Substitutions in an antibody Fv against a helix-turn-helix protein

A helical glutamate, ringed by residues from both antibody chains, marks this site on the target, a helix-turn-helix protein from the Terrabacteria group. All structures and binding changes described here are computational predictions, not observations.

Target: MIKSEPRLWLIEKRGANNQQEVASKAGIDRSFYSQIENGSRNPSVNTAKKIAKALNFEWTLFFNQYGGDRQQ

Starting Fv: VH: EVQLVESGGGLVQPGGSLKLSCAASGFTFSNYYMNWVRQAPGKGLEWVARILIKQLNYDTYYADSVKDRFTISRDDSKNTAYLQMNNLKTEDTAVYYCARADYSYGYSLDYWGQGTLVTVSS VL: QTVVTQEPSLTVSPGGTVTLTCGSSTGAVTARYLANWVQQKPGQAPRGLIGSTNKRLSGTPARFSGSLLGGKAALTLSGVQPEDEAEYYCLLWVPGSSVFGGGTKLTVL

This is the structural model for those sequences.
Amino acid sequence: MIKSEPRLWLIEKRGANNQQEVASKAGIDRSFYSQIENGSRNPSVNTAKKIAKALNFEWTLFFNQYGGDRQQ
Amino acid sequence: EVQLVESGGGLVQPGGSLKLSCAASGFTFSNYYMNWVRQAPGKGLEWVARILIKQLNYDTYYADSVKDRFTISRDDSKNTAYLQMNNLKTEDTAVYYCARADYSYGYSLDYWGQGTLVTVSS
Amino acid sequence: QTVVTQEPSLTVSPGGTVTLTCGSSTGAVTARYLANWVQQKPGQAPRGLIGSTNKRLSGTPARFSGSLLGGKAALTLSGVQPEDEAEYYCLLWVPGSSVFGGGTKLTVL
Repeated sequence: MIKSEPRLWLIEKRGANNQQEVASKAGIDRSFYSQIENGSRNPSVNTAKKIAKALNFEWTLFFNQYGGDRQQ
Repeated sequence: EVQLVESGGGLVQPGGSLKLSCAASGFTFSNYYMNWVRQAPGKGLEWVARILIKQLNYDTYYADSVKDRFTISRDDSKNTAYLQMNNLKTEDTAVYYCARADYSYGYSLDYWGQGTLVTVSS
Repeated sequence: QTVVTQEPSLTVSPGGTVTLTCGSSTGAVTARYLANWVQQKPGQAPRGLIGSTNKRLSGTPARFSGSLLGGKAALTLSGVQPEDEAEYYCLLWVPGSSVFGGGTKLTVL
């Protein structure tokens, strides 16, 4: 069962930018972005698209194969 | 059954160039980050570069020691990662390993190739 | 720039328990550093043992465990076997980079 784990790929895409910079670009609250990043909340599709546009990645990464081929 | 095979190493003079290849098999290559790690003779491991997956726009990252001289790339249709090394220096002499990392599970370098030797010498 | 520090060498008897540590020059090592442990036996390519601080990778024997201890990443070997004689590298992740420690040479006597 998948549980609340940090989205490491998202942290790496954010890079040297702070969370406030990304949240501002995505038009969302910084605290909400932080919860998405640490895995405690899932974005809606619209929020996912806003974040993905801000950081230049495919928004669908929020909603499926976190592990690729790897198994626990 | 996971295999990574590096090739393209050899002897080169300072200021020269080499391109290394890492041929992958036994897994879905496009789902994994690829990394290059080097080991100078008698020394420890040094991380060199990482390239992300297509969904993350193939973003690349480099150690400061190689930035602007080395370029990591990948061709998912050929299951191959590459390291273009330009303006080589004697301190670049090392065995170069490729290693894969699962983007979802902490960037663990679980499988490594056997390495290819690059010697930079006059 | 981050420097990652490991004990240069440690010795343990067969069947014994040993803990290798991995510290960062930038402060306490937390789970966000995603500590990896890599084993390299003489004359061989490295292999991954532990990722994401405490997750055993494929083929890693149960006697290997990873943790955070006293502000450092730690690799604990319980019931050490002669074949565990190797060099052990810690790898810490930060966004956009990764940094290896200098390695710990483990001798089993």

H: and L: mark the antibody's heavy and light chains, and unprefixed residues belong to the target. Numbering is sequential along each chain.

The glutamate, Glu12, starts with a salt bridge to H:Arg50 and hydrogen bonds to H:Tyr107, L:Trp93 and the backbone of L:Gly96. CDR-H2 lies against Trp9, Lys13, Phe57, Glu58 and Leu61. This Fv is the first working design, and each variant is built on and compared with the working design of the moment.

L:Gly96Leu/L:Ser97Asn, in CDR-L3, is less likely to bind, by the model. The leucine rests on Gly15, but the glycine's backbone hydrogen bond to Glu12 is gone, as is the one from L:Trp93. L:Asn97 loses the serine's faint contact with Glu12. Poorer hydrogen bonding around the glutamate is a plausible cause.

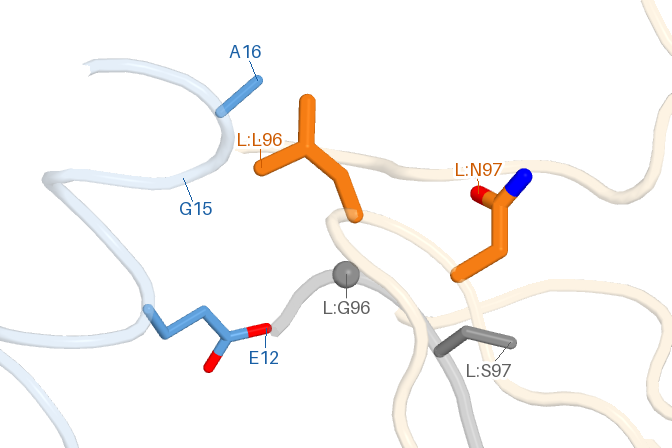
L:Gly96Leu/L:Ser97Asn, with old side chains in gray, new ones in orange, and target residues Glu12, Gly15 and Ala16 in blue. The close-ups each come from a single predicted structure, whose polar contacts are dashed; the discussion ignores those that don't recur across predictions.

With H:Tyr32Phe/H:Tyr33Phe in CDR-H1, computed binding holds level, and the pair is not kept. The ring at H:32 moves from Asp69 to Gly68, while H:33 still only grazes Trp9. The light chain gains contacts with Glu5 and Pro6, and H:Tyr107 loses its hydrogen bond to the Leu8 backbone. Neither removed hydroxyl appears essential.

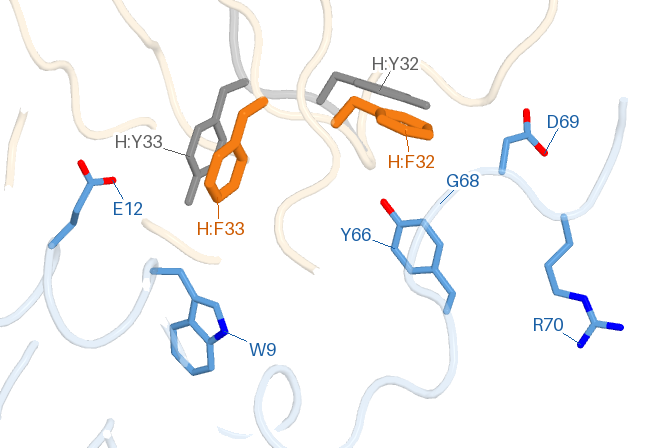
H:Tyr32Phe/H:Tyr33Phe with target residues Trp9, Gly68 and Asp69.

Computed binding goes down for H:Gln55Asn/H:Tyr103Glu. The shorter asparagine in CDR-H2 keeps the main-chain hydrogen bond to Glu58 but no longer reaches Leu61. In CDR-H3, a tyrosine lying against Trp9 and Leu61 becomes a glutamate that hardly meets the target. Both substitutions uncover a hydrophobic patch, which may explain the drop.

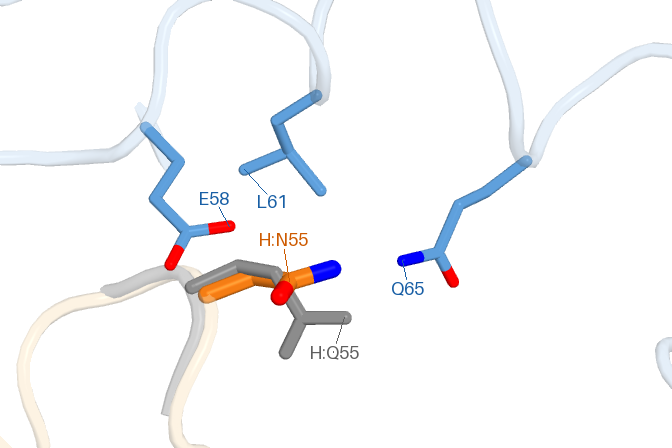
H:Gln55Asn with target residues Glu58, Leu61 and Gln65.

L:Trp93Tyr/L:Ser97Tyr makes the Fv less likely to bind, by the model. L:Tyr93 still hydrogen-bonds to Glu12 but lacks the tryptophan's contact with Ile11, and L:Tyr97 finds no lasting partner. The backbone bond from L:Gly96 to Glu12 also disappears, suggesting that this stretch of CDR-L3 is sensitive to its neighbours.

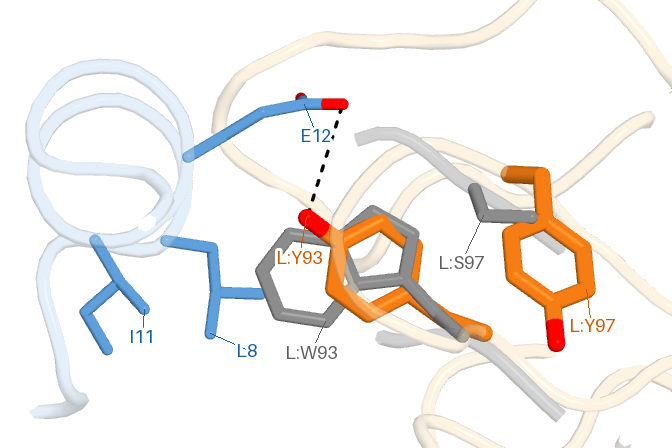
L:Trp93Tyr/L:Ser97Tyr with target residues Leu8, Ile11 and Glu12.

H:Tyr103Gln/L:Pro95Val leaves computed binding about the same and is set aside. The glutamine gives up the tyrosine's packing against Trp9 and Leu61, and the valine only brushes Ile11, where the proline sat snugly. The contacts do not explain why these losses cost so little.

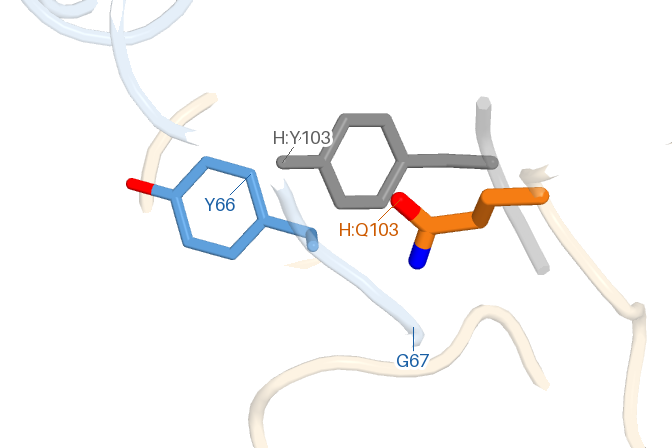
H:Tyr103Gln with target residues Tyr66 and Gly67, the old binder overlaid on the new pose.

For H:Tyr32Gly/H:Tyr33Lys, computed binding is essentially unchanged, and the working design stays. The contact between H:Tyr32 and Asp69 goes, and neither new residue engages the target. The pose shifts, parting H:Leu56 from Phe57 and H:Tyr107 from Leu8. The two CDR-H1 rings seem dispensable.

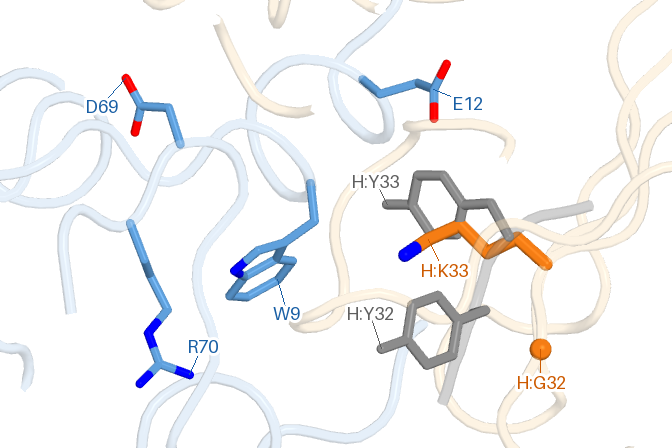
H:Tyr32Gly/H:Tyr33Lys with target residues Trp9, Glu12, Asp69 and Arg70.

H:Asp102Arg/L:Pro95Gly is far less likely to bind, by the model. The original residues touch Gly67 and Ile11 respectively, but the variant cannot be placed reliably, so its contacts are unknown. Arginine might be repelled by Arg70, and glycine might loosen CDR-L3.

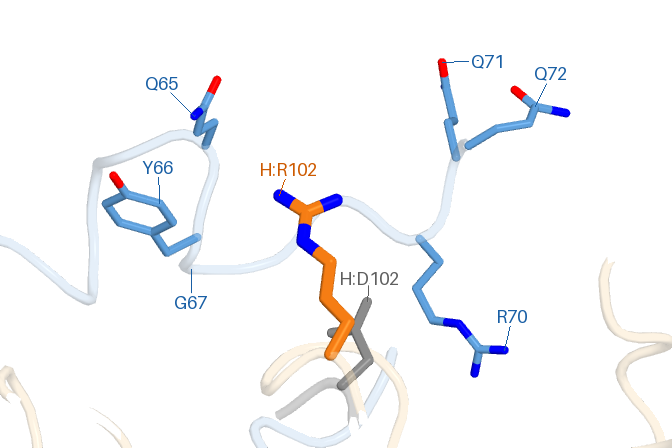
H:Asp102Arg with target residues Tyr66, Gly67 and Arg70.

Computed binding falls with H:Tyr105Val/L:Gly96Lys. In CDR-H3, the tyrosine's packing against Arg70 gives way to a faint valine contact with Leu8. The lysine skims Glu12, Gly15 and Ala16 without the glycine's backbone hydrogen bond. As with leucine, a side chain at L:96 seems to disturb that bond.

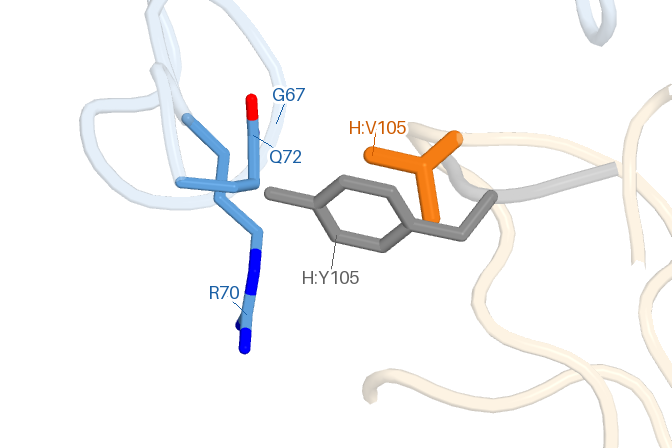
H:Tyr105Val with target residues Gly67, Arg70 and Gln72.

H:Asn57Gln/L:Gly96Lys sends computed binding sharply down, and no dependable complex emerges. H:Asn57, in CDR-H2, has only marginal contacts with Lys13 and Asn56 to lose. Replacing L:Gly96 is again a suspect, though the glutamine may add to the damage.

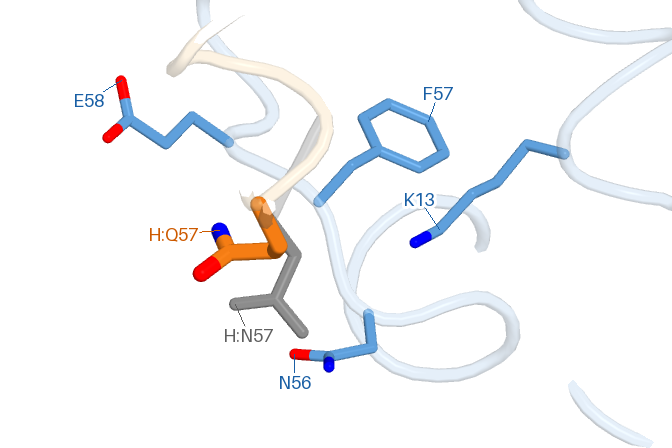
H:Asn57Gln with target residues Lys13, Asn56, Phe57 and Glu58.

H:Gln55Pro/H:Asn57Arg is more likely to bind, by the model, and becomes the working design. Proline keeps the main-chain bond to Glu58 and the packing against Glu58 and Leu61, and adds Tyr66. Where asparagine scarcely reached the target, arginine hydrogen-bonds to Asn56, lies along Asn56 and Phe57, and forms a salt bridge with Glu58. Its length and charge appear to suit this loop, while proline may stiffen CDR-H2, but their shares cannot be separated.

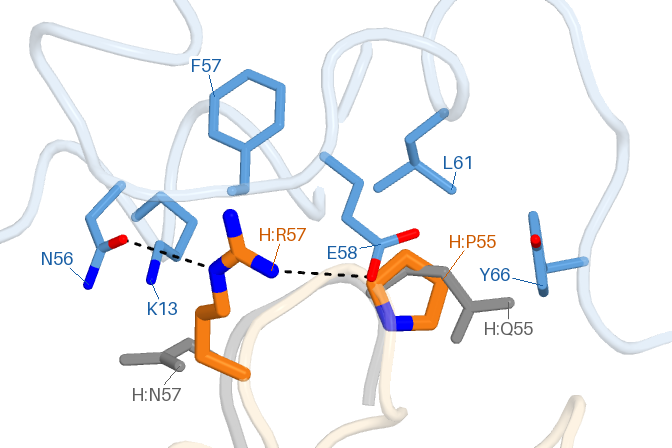
H:Gln55Pro/H:Asn57Arg with target residues Asn56, Phe57, Glu58, Leu61 and Tyr66.

With H:Asp59Tyr/L:Pro95Thr, computed binding drops steeply, and the model gives no trustworthy pose. Tyrosine cannot replace the aspartate's salt bridge to Lys13, and threonine removes the proline that rests on Ile11. Since an earlier variant tolerates valine at L:95, the lost charge pair is the likelier cause.

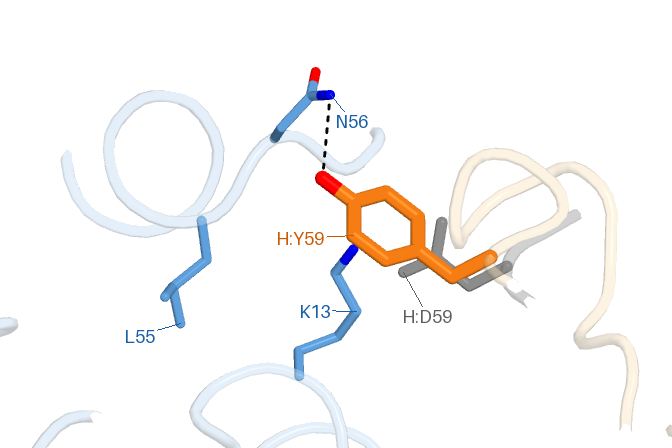
H:Asp59Tyr with target residues Lys13, Leu55 and Asn56.

H:Leu52Asp/L:Trp93Leu is about as likely to bind as the working design, by the model, and is not adopted. The aspartate puts a negative charge near Glu12, which H:Leu52 merely grazed, and L:93 trades Ile11 and Glu12 for Leu8. New hydrogen bonds from H:Gly106 to Glu5 and from H:Tyr107 to the Trp9 backbone may offset the repulsion.

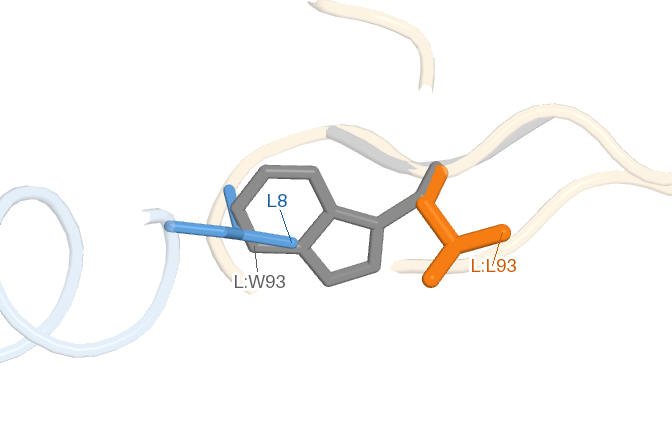
L:Trp93Leu with target residue Leu8, the old binder overlaid on the new pose.

Computed binding goes up with H:Arg50Lys/L:Tyr33Leu, and both substitutions are carried forward. Lysine preserves the arginine's salt bridge to Glu12. Position L:33, in CDR-L1, has no stable target contact before or after, and H:Leu56 loses touch with Phe57. These contacts leave the gain unexplained.

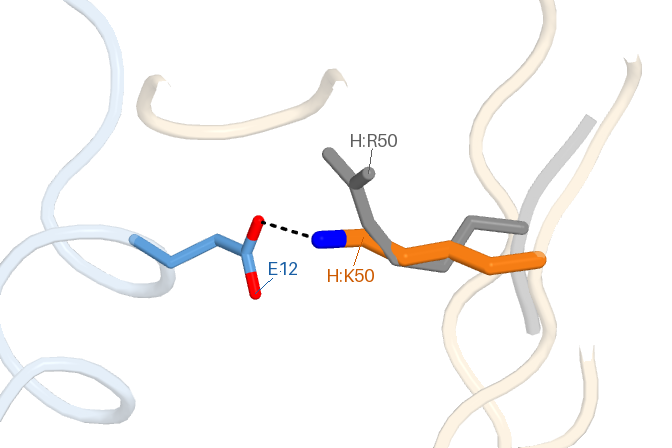
H:Arg50Lys with target residue Glu12.

H:Arg57Asn/H:Tyr103Arg is less likely to bind, by the model. The restored asparagine offers only a hydrogen bond to the Asn56 backbone, forfeiting the Glu58 salt bridge and the packing along the loop. H:Arg103 still leans on Trp9 but lacks the tyrosine's hydrogen bond to it and its contact with Tyr66. Either substitution could contribute.

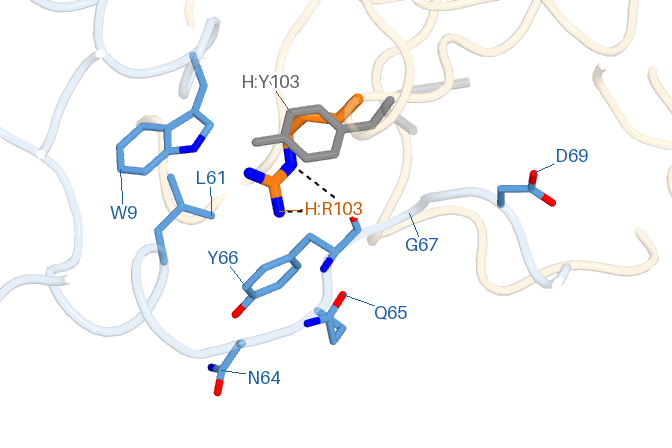
H:Tyr103Arg with target residues Trp9, Leu61 and Tyr66.

H:Tyr33Met/H:Tyr105Thr raises computed binding and joins the working design. The tyrosines only brushed Trp9 and Gln72 respectively, and neither replacement holds a target contact. However, H:Tyr103 leaves Tyr66 to pack against Leu8 and Glu12 and hydrogen-bond to the glutamate. Removing bulky rings may let it settle against the helix.

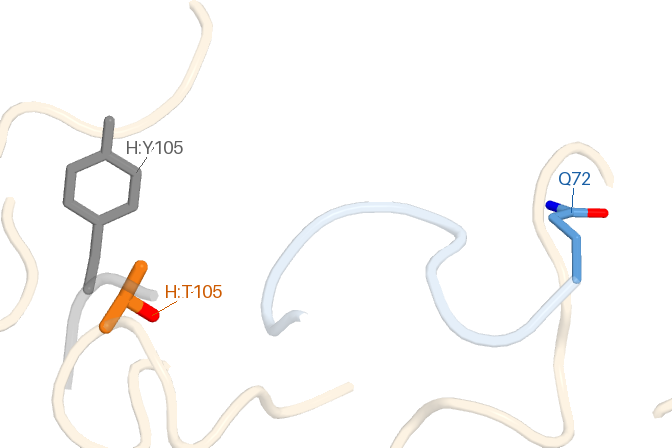
H:Tyr105Thr with target residue Gln72.

H:Arg57His/L:Val94Leu is much less likely to bind, by the model. Histidine hydrogen-bonds to Asn56 but, shorter and mostly neutral, loses Phe57 and the Glu58 salt bridge. L:94 stays at the fringe of Glu12. Hydrogen bonds from H:Leu56 to Lys13 and from H:Tyr103 to Glu12 also vanish. Both variants that remove H:Arg57 fare worse, which points to its importance, although neither changes it alone.

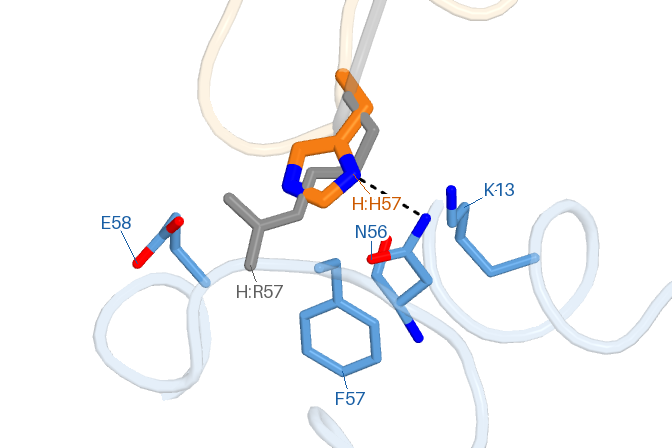
H:Arg57His with target residues Lys13, Asn56, Phe57 and Glu58.

The best design overall carries H:Tyr33Met/H:Arg50Lys/H:Gln55Pro/H:Asn57Arg/H:Tyr105Thr/L:Tyr33Leu. By the model, it is far more likely to bind than the starting Fv, and its interface is predicted with confidence.

Final Fv: VH: EVQLVESGGGLVQPGGSLKLSCAASGFTFSNYMMNWVRQAPGKGLEWVAKILIKPLRYDTYYADSVKDRFTISRDDSKNTAYLQMNNLKTEDTAVYYCARADYSTGYSLDYWGQGTLVTVSS VL: QTVVTQEPSLTVSPGGTVTLTCGSSTGAVTARLLANWVQQKPGQAPRGLIGSTNKRLSGTPARFSGSLLGGKAALTLSGVQPEDEAEYYCLLWVPGSSVFGGGTKLTVL

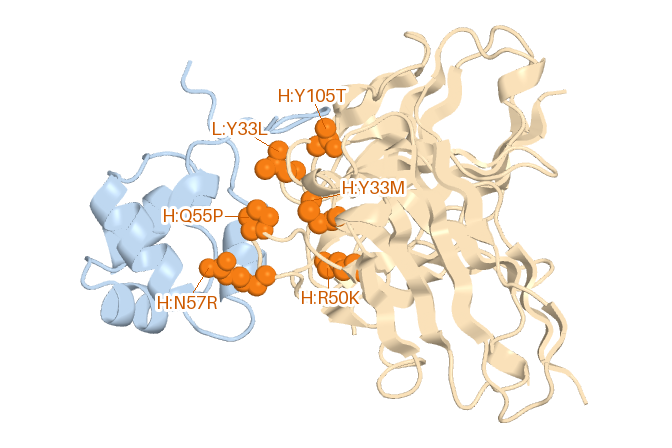
The whole final complex, with the target in pale blue, the binder in pale orange and side chains that differ from the start as orange spheres.

The predictions favor a binder that surrounds Glu12 with a positive charge at H:50, tyrosines at H:61 and H:103, and the backbone of a glycine at L:96. In CDR-H2 they favor a long cation at H:57 for Glu58, an aspartate at H:59 for Lys13, and nonpolar residues, H:Pro55 and H:Leu56, over the Trp9 and Leu61 patch. L:Trp93 and L:Pro95 cover Leu8 and Ile11, though each is replaced by an aliphatic residue in one variant without net cost. Salt bridges from H:Asp102 to Arg70 and from L:Lys55 to Glu5 complete the charge pairing, while the rings at H:32, H:33 and H:105 appear unnecessary.

Because the substitutions come in pairs, advice on single positions remains an inference. The predictions argue against bulky side chains at L:96, shorter neutral residues in place of H:Arg57, charged residues at H:103, and removal of the acids at H:59 and H:102.